What a nanobody needs to hold a bacterial HEPN-domain protein

Target, the RiboL-PSP-HEPN domain-containing protein from Bacillota: MNDDEKRVLEDCNLEIQRIKNWINNNKLDSNVKFLVSYAVIKASGSIELVFKSMINTFLSQNCIDETKVFLTKNIIDNSANPSPGNIEKHLEQFDGRRKEKFSNLLKDSQDKGNLKSLVALRNDIAHGRTINSSINIVESYFKSGKKILETLEVVINDSADIL
Starting nanobody, numbered sequentially along the chain: QVQLQESGGGLVQPGGSLRLSCAASGSISNIVAMGWYRQTPGNQRELVATIIIGGVTLYADSLKGRFTISRENAENTVYLQMNSLKPEDTAIYYCKYEVLYPSGRLAEYWGQGTQVTVSS

This is the structural model for those sequences.
């Protein structure tokens, strides 16, 4: 991951810690549900931004500027949630072998299930539904999302060393 | 397309006050956060304050009690009241809006920044 991608994830981690501190000082406040909803939105959005950036950065190596603009518009600016299935679809679009390795590394993992749950919570919020998750569960889902991004990094960097 | 315009920056003496405002143009629905960030030369932008859905405010610990974020609900405008200003508060201040689209995409919109200078 490049420095900008690392900053996005650290900024999200810091925001989650600020929200946890606020909730710990205001445990019965009716606004707790809004803070948890915001944490879900921020966590899912941060993982989405980073996975798209990682793929875009990889595909933009050694290409002309017109291709970089095309990739930005089609990857970065595209609407895609960070579900494990959507990350797999993005990999498959340019390398079926990388997609299979990513899928196999995540097979039966708790982190895969946790990231799916984070995306499901974000979808509920985007459709106007209230969620009942704790901030600690949202933090756990975010940590799983980060581990999946580490797996993606391994898979992206892999072909030169393994083949 | 959302466009943000900051105003209210300028030169002020230590101990003085400024009120920053940020107005959004264009049609916006589902704003989930409005906030203020600041940046000094050679450093990353840092959070000053944010107001999130439900009206909850979060502040950087170092600014405790001196700055107040507020919003104008009807006009998508966010304010930063800055009191007891110190030379250390000299920075470019940026507003940011976060919008959640029905697709689930979180979009961030940034203003161009307004300079705040605190010196005698």

The structures and the binding outcomes below are all computed by a model; none has been measured.

1. Q: The first candidate carries Gly54Ile and Leu58Tyr in CDR2, and Leu100Asp and Arg105Lys in CDR3. In the starting design, Leu58 packs against target Trp22 and Leu35, and Leu100 against target Ile41 and Ala126, while Gly54 and Arg105 make only marginal contact. How does the set fare? A: It comes out far behind in the prediction, so the starting design remains the current lead. The model cannot place this candidate with confidence, which leaves no new contacts to read. One likely problem is Asp100, which puts a negative charge where leucine met nonpolar side chains.

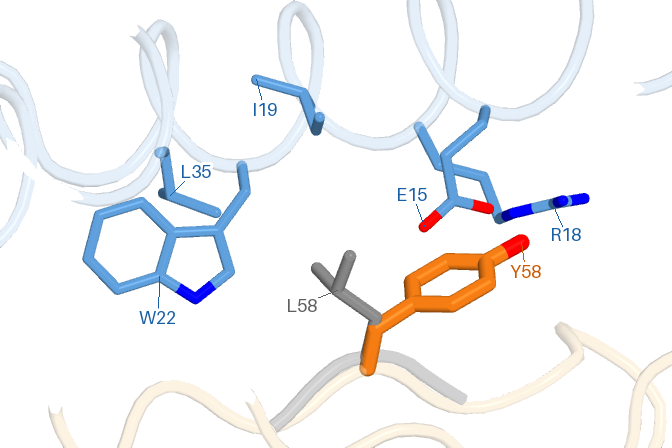
Leu58Tyr laid onto the earlier pose, with the old side chain gray, the new one orange and target residues Glu15, Arg18, Ile19, Trp22 and Leu35 blue. In every panel, a dashed line is a polar contact in that particular model; the discussion ignores those that don't recur across predictions.

2. Q: Next come Ile52Lys and Val56Met in CDR2, with Ser103Asn and Arg105Ser in CDR3. Ile52 packs on target Leu35 and Tyr38, and Val56 on Trp22, Asn31 and Leu35; Ser103 and Arg105 sit at the margin. What happens when all four change? A: This is a far poorer predicted binder, and the lead stands. Yet Lys52 gains a salt bridge with Glu15 and a hydrogen bond to Tyr38, Met56 keeps its predecessor's contacts, and Asn103 and Ser105 both hydrogen-bond to Ser79. The only listed loss is Leu58's packing on Leu35, so the contacts do not explain the size of the drop.

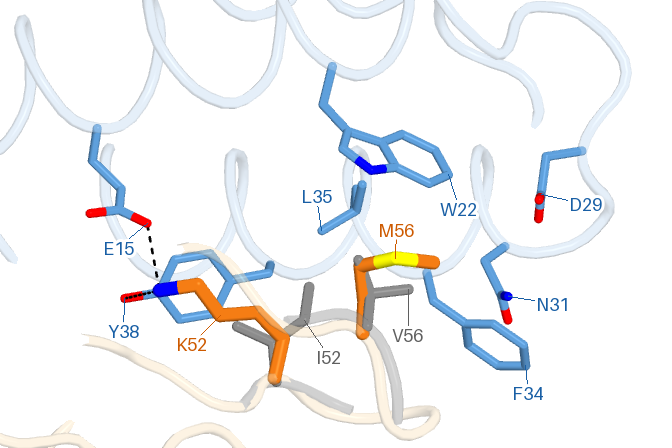
Ile52Lys and Val56Met near target residues Glu15, Trp22, Asp29, Asn31, Phe34, Leu35 and Tyr38.

3. Q: This candidate combines Val56Ile and Thr57Val in CDR2 with Arg105Trp and Leu106Glu in CDR3. Val56 packs on Trp22, Asn31 and Leu35, and Leu106 on Ile41 and Lys42; Thr57 and Arg105 contribute little. Does the interface hold? A: The modelled interaction gets much weaker, and the lead is unchanged. The whole pose shifts: Ile56 now meets Arg18, Ile19, Trp22 and Leu35, but binder Leu58 leaves Trp22 and Leu35 for Glu15. Glu106 forms a salt bridge with Arg122 while still lying against Ile41, and that nonpolar neighbor is probably a poor match for its charge.

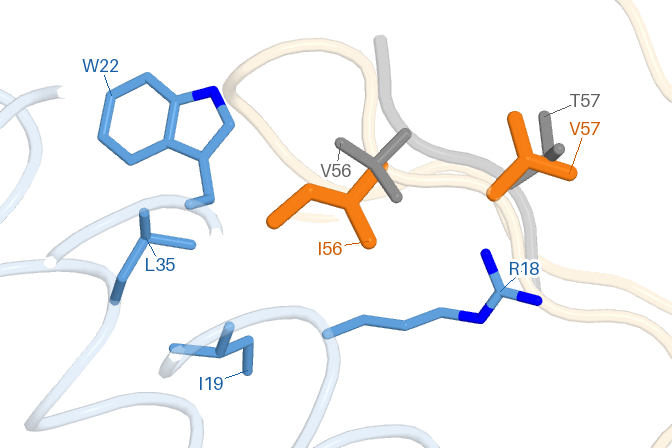
Val56Ile and Thr57Val in the new pose, with the old binder laid on top, near target residues Arg18, Ile19, Trp22 and Leu35.

4. Q: Here the mutations are Ala33Val in CDR1, Tyr59Trp beside CDR2, and Gly104Gln and Leu106Val in CDR3. Ala33 packs on Tyr38, Tyr59 grazes Arg18, the backbone of Gly104 hydrogen-bonds to Arg122, and Leu106 covers Ile41 and Lys42. Is this mix tolerated? A: No; it is expected to be a far weaker binder, and the lead stays. Again the model settles on no trustworthy pose. Three of the four side chains grow, so crowding is a reasonable guess, but nothing here isolates it.

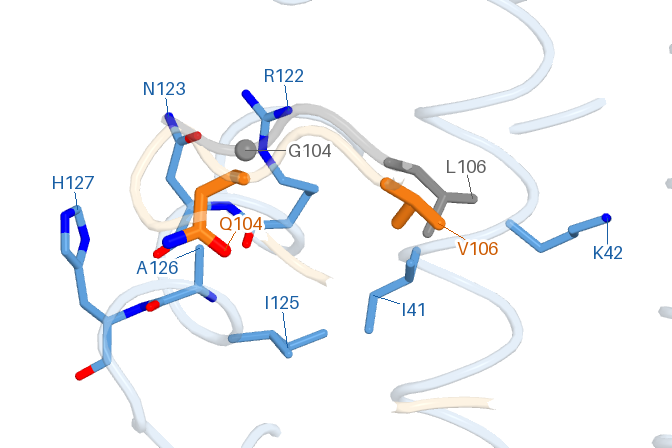
Gly104Gln and Leu106Val laid onto the earlier pose, near target residues Ile41, Lys42, Arg122, Asn123, Ile125, Ala126 and His127.

5. Q: Two conservative swaps come together, Val32Ile in CDR1 and Leu106Ile in CDR3. Val32 packs on Tyr38 and Ile41, and Leu106 on Ile41 and Lys42. Does a change of shape alone matter? A: The candidate comes out behind, clearly though not drastically, and the lead holds. Ile32 keeps Tyr38 but loses Ile41, Ile106 keeps Ile41 but loses Lys42, and Leu58 and Leu100 each drop a contact as well. Since every side chain involved is nonpolar, the likely issue is fit rather than polarity.

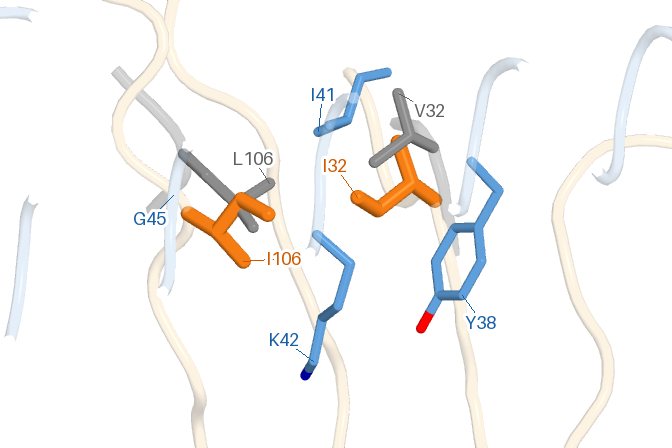
Val32Ile and Leu106Ile near target residues Tyr38, Ile41, Lys42 and Gly45.

6. Q: In CDR2, Gly55Asp is paired with Val56Phe. Gly55 has no steady contact with the target, whereas Val56 packs on Trp22, Asn31 and Leu35. What does an aromatic ring do here? A: The prediction barely moves, so the lead is kept. Phe56 still packs on Trp22 and Leu35 but gives up Asn31, and Asp55 touches nothing steadily. Leu47, Ile52 and Leu58 each lose a contact too; the ring's larger nonpolar surface may make up for that.

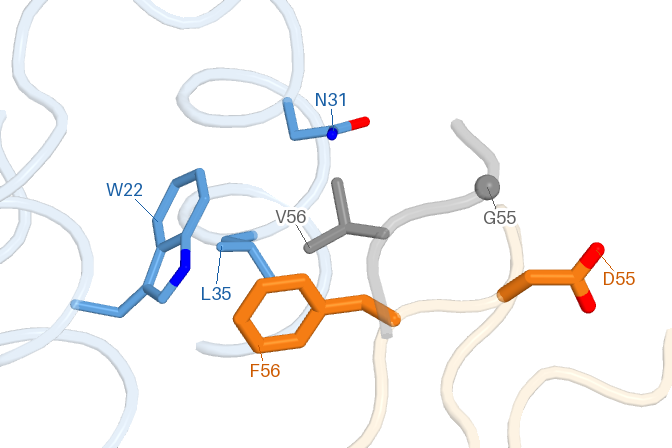
Gly55Asp and Val56Phe near target residues Trp22, Asn31 and Leu35.

7. Q: Ala33Glu in CDR1 is joined by Arg105Tyr in CDR3. Ala33 packs on Tyr38, and Arg105 lies loosely near Glu48, Asn78 and Arg122. Can a polar contact replace a nonpolar one? A: Not in this pairing, which is a far poorer predicted binder and leaves the lead in place. Glu33 does hydrogen-bond to Tyr38, but binder Glu98 stops packing on that tyrosine, Glu108 loses its salt bridge with Lys42, and Leu58 loses Leu35. Tyr105 only grazes Ser79. Glu33 probably sets a charge where a small nonpolar side chain suited the site better.

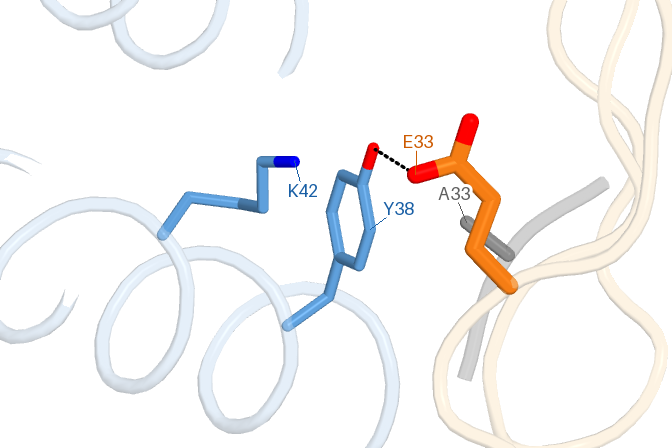
Ala33Glu near target residues Tyr38 and Lys42.

8. Q: Two CDR3 mutations follow, Glu98Tyr and Tyr101Glu. Glu98 hydrogen-bonds to Tyr38, packs on it and forms a salt bridge with Lys42; Tyr101 has no steady contact. What if the acid moves along the loop? A: The candidate falls far behind in the prediction, with no reliable pose, and the lead stays. Tyrosine is normally uncharged and cannot replace the salt bridge to Lys42, which is a likely part of the loss.

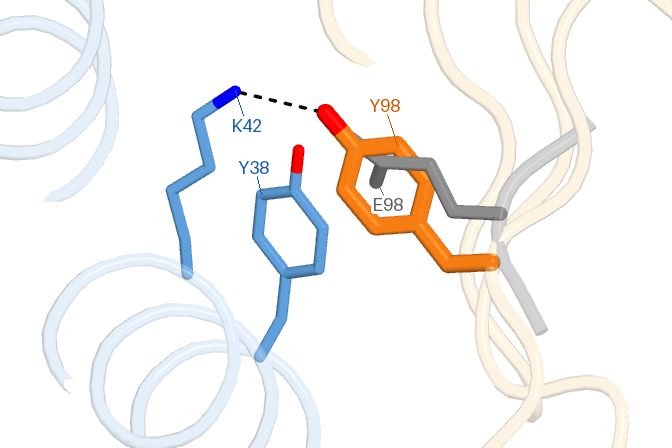
Glu98Tyr near target residues Tyr38 and Lys42.

9. Q: Tyr101Phe and Pro102Lys change neighboring CDR3 positions. Tyr101 has no steady contact, and Pro102 only skims Ala126. Can such peripheral residues matter? A: This pair comes out ahead in the prediction and becomes the current lead, so both mutations are carried forward. Phe101 now lightly touches Ala126, and Lys102 does the same with Ala126 and His127. These contacts are too slight to explain the gain, and the two mutations are not separated.

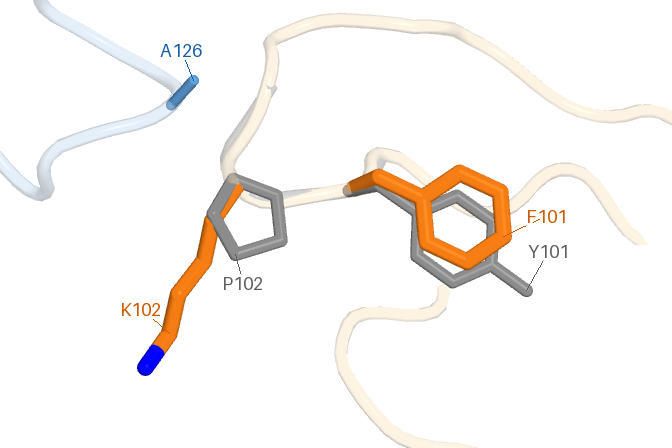
Tyr101Phe and Pro102Lys near target residue Ala126.

10. Q: Onto that lead go Ala33Leu, Ile52Leu, Leu100Ile and Arg105Gly. Ala33 packs on Tyr38, Ile52 on Leu35 and Tyr38, and Leu100 on Ile41 and Ala126, while Arg105 loosely neighbors Glu48, Asp77, Asn78, Ser79 and Arg122. How does the reshuffle do? A: It is expected to be a much weaker binder, so the lead remains. Leu33 and Leu52 still pack on Tyr38, but Leu52 loses Leu35 and Ile100 loses Ala126. Gly105 keeps only a faint touch on Arg122; losing arginine's positive charge near Glu48 and Asp77 may well hurt.

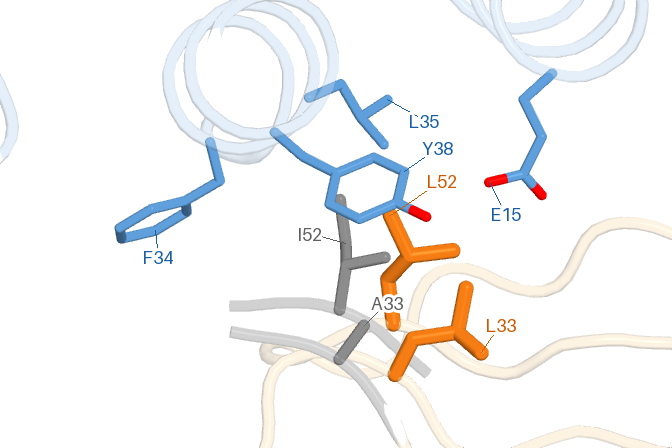
Ala33Leu and Ile52Leu near target residues Glu15, Phe34, Leu35 and Tyr38.

11. Q: Ile52Leu returns, this time with Gly54Leu in the same loop. Ile52 packs on Leu35 and Tyr38, and Gly54 brushes Asn31 and Phe34. Does more leucine help CDR2? A: The candidate finishes level with the lead, which is retained. Leu52 and Leu54 both pack on Phe34, and Thr50 gains a hydrogen bond to Glu15. Against that, Val32 loses Ile41, Leu58 loses Leu35 and Glu108 loses its salt bridge with Lys42, so gains and losses may roughly cancel.

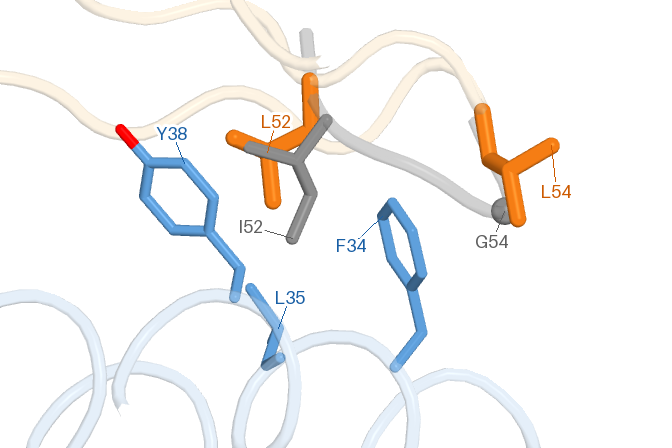
Ile52Leu and Gly54Leu near target residues Phe34, Leu35 and Tyr38.

12. Q: Ala33Ile, Ile53Phe, Leu58Val and Gly104Gln span all three CDRs. Ala33 packs on Tyr38, Ile53 on Phe34, and Leu58 on Trp22 and Leu35; the backbone of Gly104 hydrogen-bonds to Arg122. Is there room for all this? A: The modelled interaction gets far weaker, the pose is again unreliable, and the lead stays. Val58 offers less nonpolar surface than leucine to Trp22 and Leu35, which may contribute, though the four changes cannot be untangled.

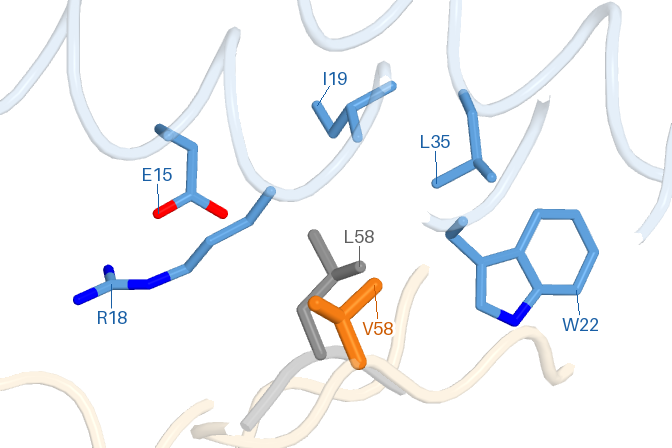
Leu58Val near target residues Glu15, Arg18, Ile19, Trp22 and Leu35.

13. Q: Thr50Val in CDR2 joins Gly104Asp, Arg105Gly and Leu106Arg in CDR3. Thr50 grazes Glu15, the backbone of Gly104 hydrogen-bonds to Arg122, Arg105 has its loose polar surroundings, and Leu106 packs on Ile41 and Gly45. Where does this lead? A: To a poorer predicted binder, by a plain margin, and no change of lead. Asp104 trades Arg122 for a hydrogen bond to Asn81, and the backbone of Gly105 bonds to Asn81 and Arg122. Arg106 keeps Gly45 but loses Ile41, plausibly because a charged side chain suits that nonpolar neighbor badly.

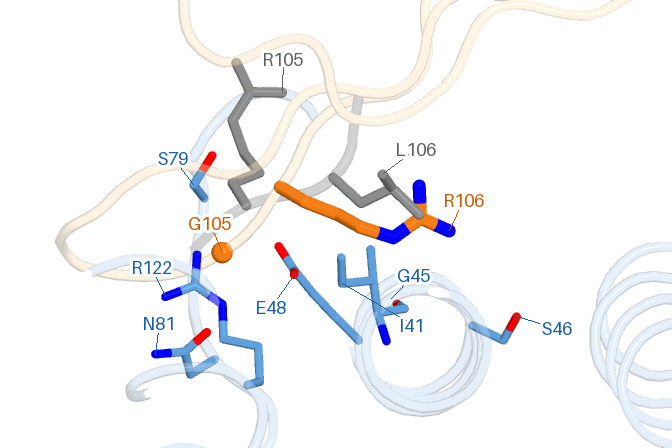
Arg105Gly and Leu106Arg near target residues Ile41, Gly45, Ser46, Glu48, Ser79, Asn81 and Arg122.

14. Q: Now Ile53Val and Leu58Phe in CDR2 meet Gly104Arg and Leu106Phe in CDR3. Ile53 packs on Phe34, Leu58 on Trp22 and Leu35, and Leu106 on Ile41 and Gly45, while Gly104 offers its backbone bond to Arg122. What do two new rings bring? A: The candidate is a better predicted binder and takes over as the current lead, carrying all four mutations forward. Phe58 packs on Glu15, Arg18, Ile19, Trp22 and Leu35; Phe106 packs on Ile41, Gly45 and Leu49, and its backbone bonds to Glu48. Arg104 keeps the backbone bond, while Val53 loses steady contact. The broader nonpolar surface of the rings probably helps, though no variant isolates it.

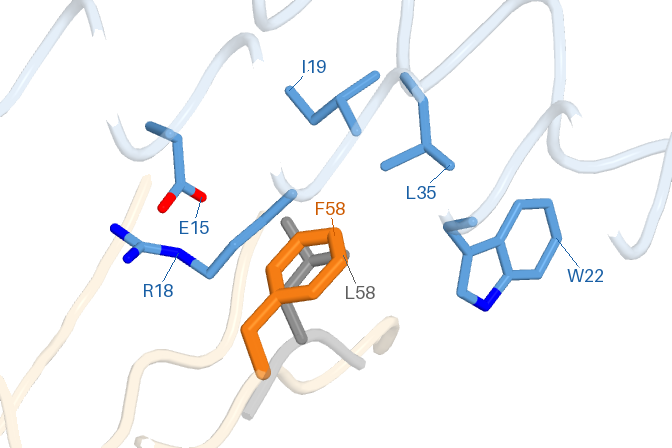
Leu58Phe near target residues Glu15, Arg18, Ile19, Trp22 and Leu35.

15. Q: Ile52Leu, Glu98Asp, Arg104Leu and Glu108Pro are tried on this lead. Ile52 packs on Tyr38; Glu98 hydrogen-bonds to Tyr38 and pairs with Lys42; the backbone of Arg104 bonds to Arg122; Glu108 pairs with Arg7 and packs on Leu49. Can these be swapped? A: The set comes out behind in the prediction, and the lead keeps its place. Leu52 adds Phe34, and Leu104 keeps the backbone bond while packing on Arg122 and Ala126. But Asp98 loses Tyr38 and sits near the like-charged Glu15, and Pro108, having no charge, cannot keep the salt bridge with Arg7. Those losses are the likelier cause.

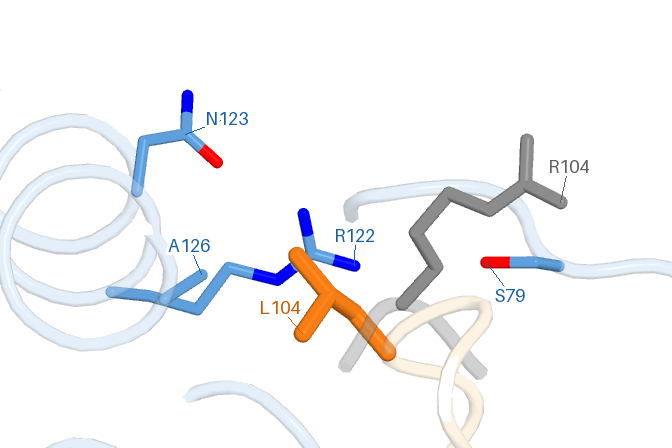
Arg104Leu near target residues Ser79, Arg122, Asn123 and Ala126.

The best design overall is therefore the lead from candidate 14, with Ile53Val, Leu58Phe, Tyr101Phe, Pro102Lys, Gly104Arg and Leu106Phe, and it is predicted to bind far more strongly than the start: QVQLQESGGGLVQPGGSLRLSCAASGSISNIVAMGWYRQTPGNQRELVATIIVGGVTFYADSLKGRFTISRENAENTVYLQMNSLKPEDTAIYYCKYEVLFKSRRFAEYWGQGTQVTVSS

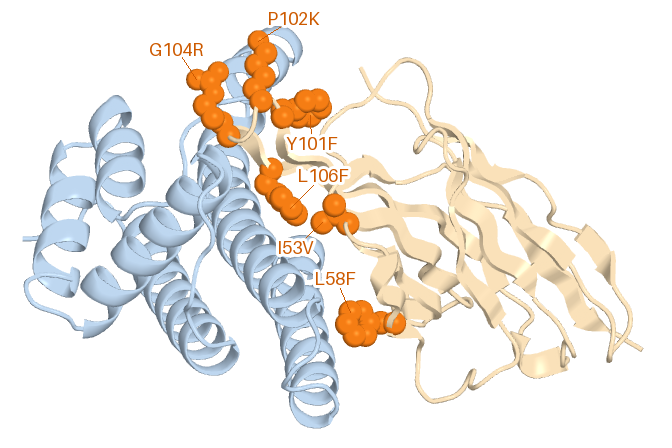
The whole final complex, with the target pale blue, the binder pale orange and the mutated side chains as orange spheres.

What does this target want from a binder? The predictions favor a nonpolar core flanked by well-placed charges. At position 58, a large nonpolar side chain, phenylalanine in the best design, faces Trp22, Leu35 and Ile19. Position 106 also favors phenylalanine, against Ile41, Gly45 and Leu49; glutamate, arginine, valine and isoleucine there all came in losing sets. Position 33 seems best left as a small alanine beside Tyr38, since every larger replacement fell behind, always in company. Valine at 56 and isoleucine at 52 serve well, although phenylalanine at 56 and leucine at 52 each appeared in a set that broke even.

Among the charges, Glu98 suits Tyr38 and Lys42, Arg105 suits Asp77, and Glu108 suits Arg7; no set that replaced any of them improved the prediction. Position 104 takes arginine in the best design, while glutamine, aspartate and leucine sat in losing sets. What to avoid, with the caution that mutations were tested in groups, is charge set against Ile41, bulk beside Tyr38 at position 33, and the loss of an acid that pairs with a basic target residue.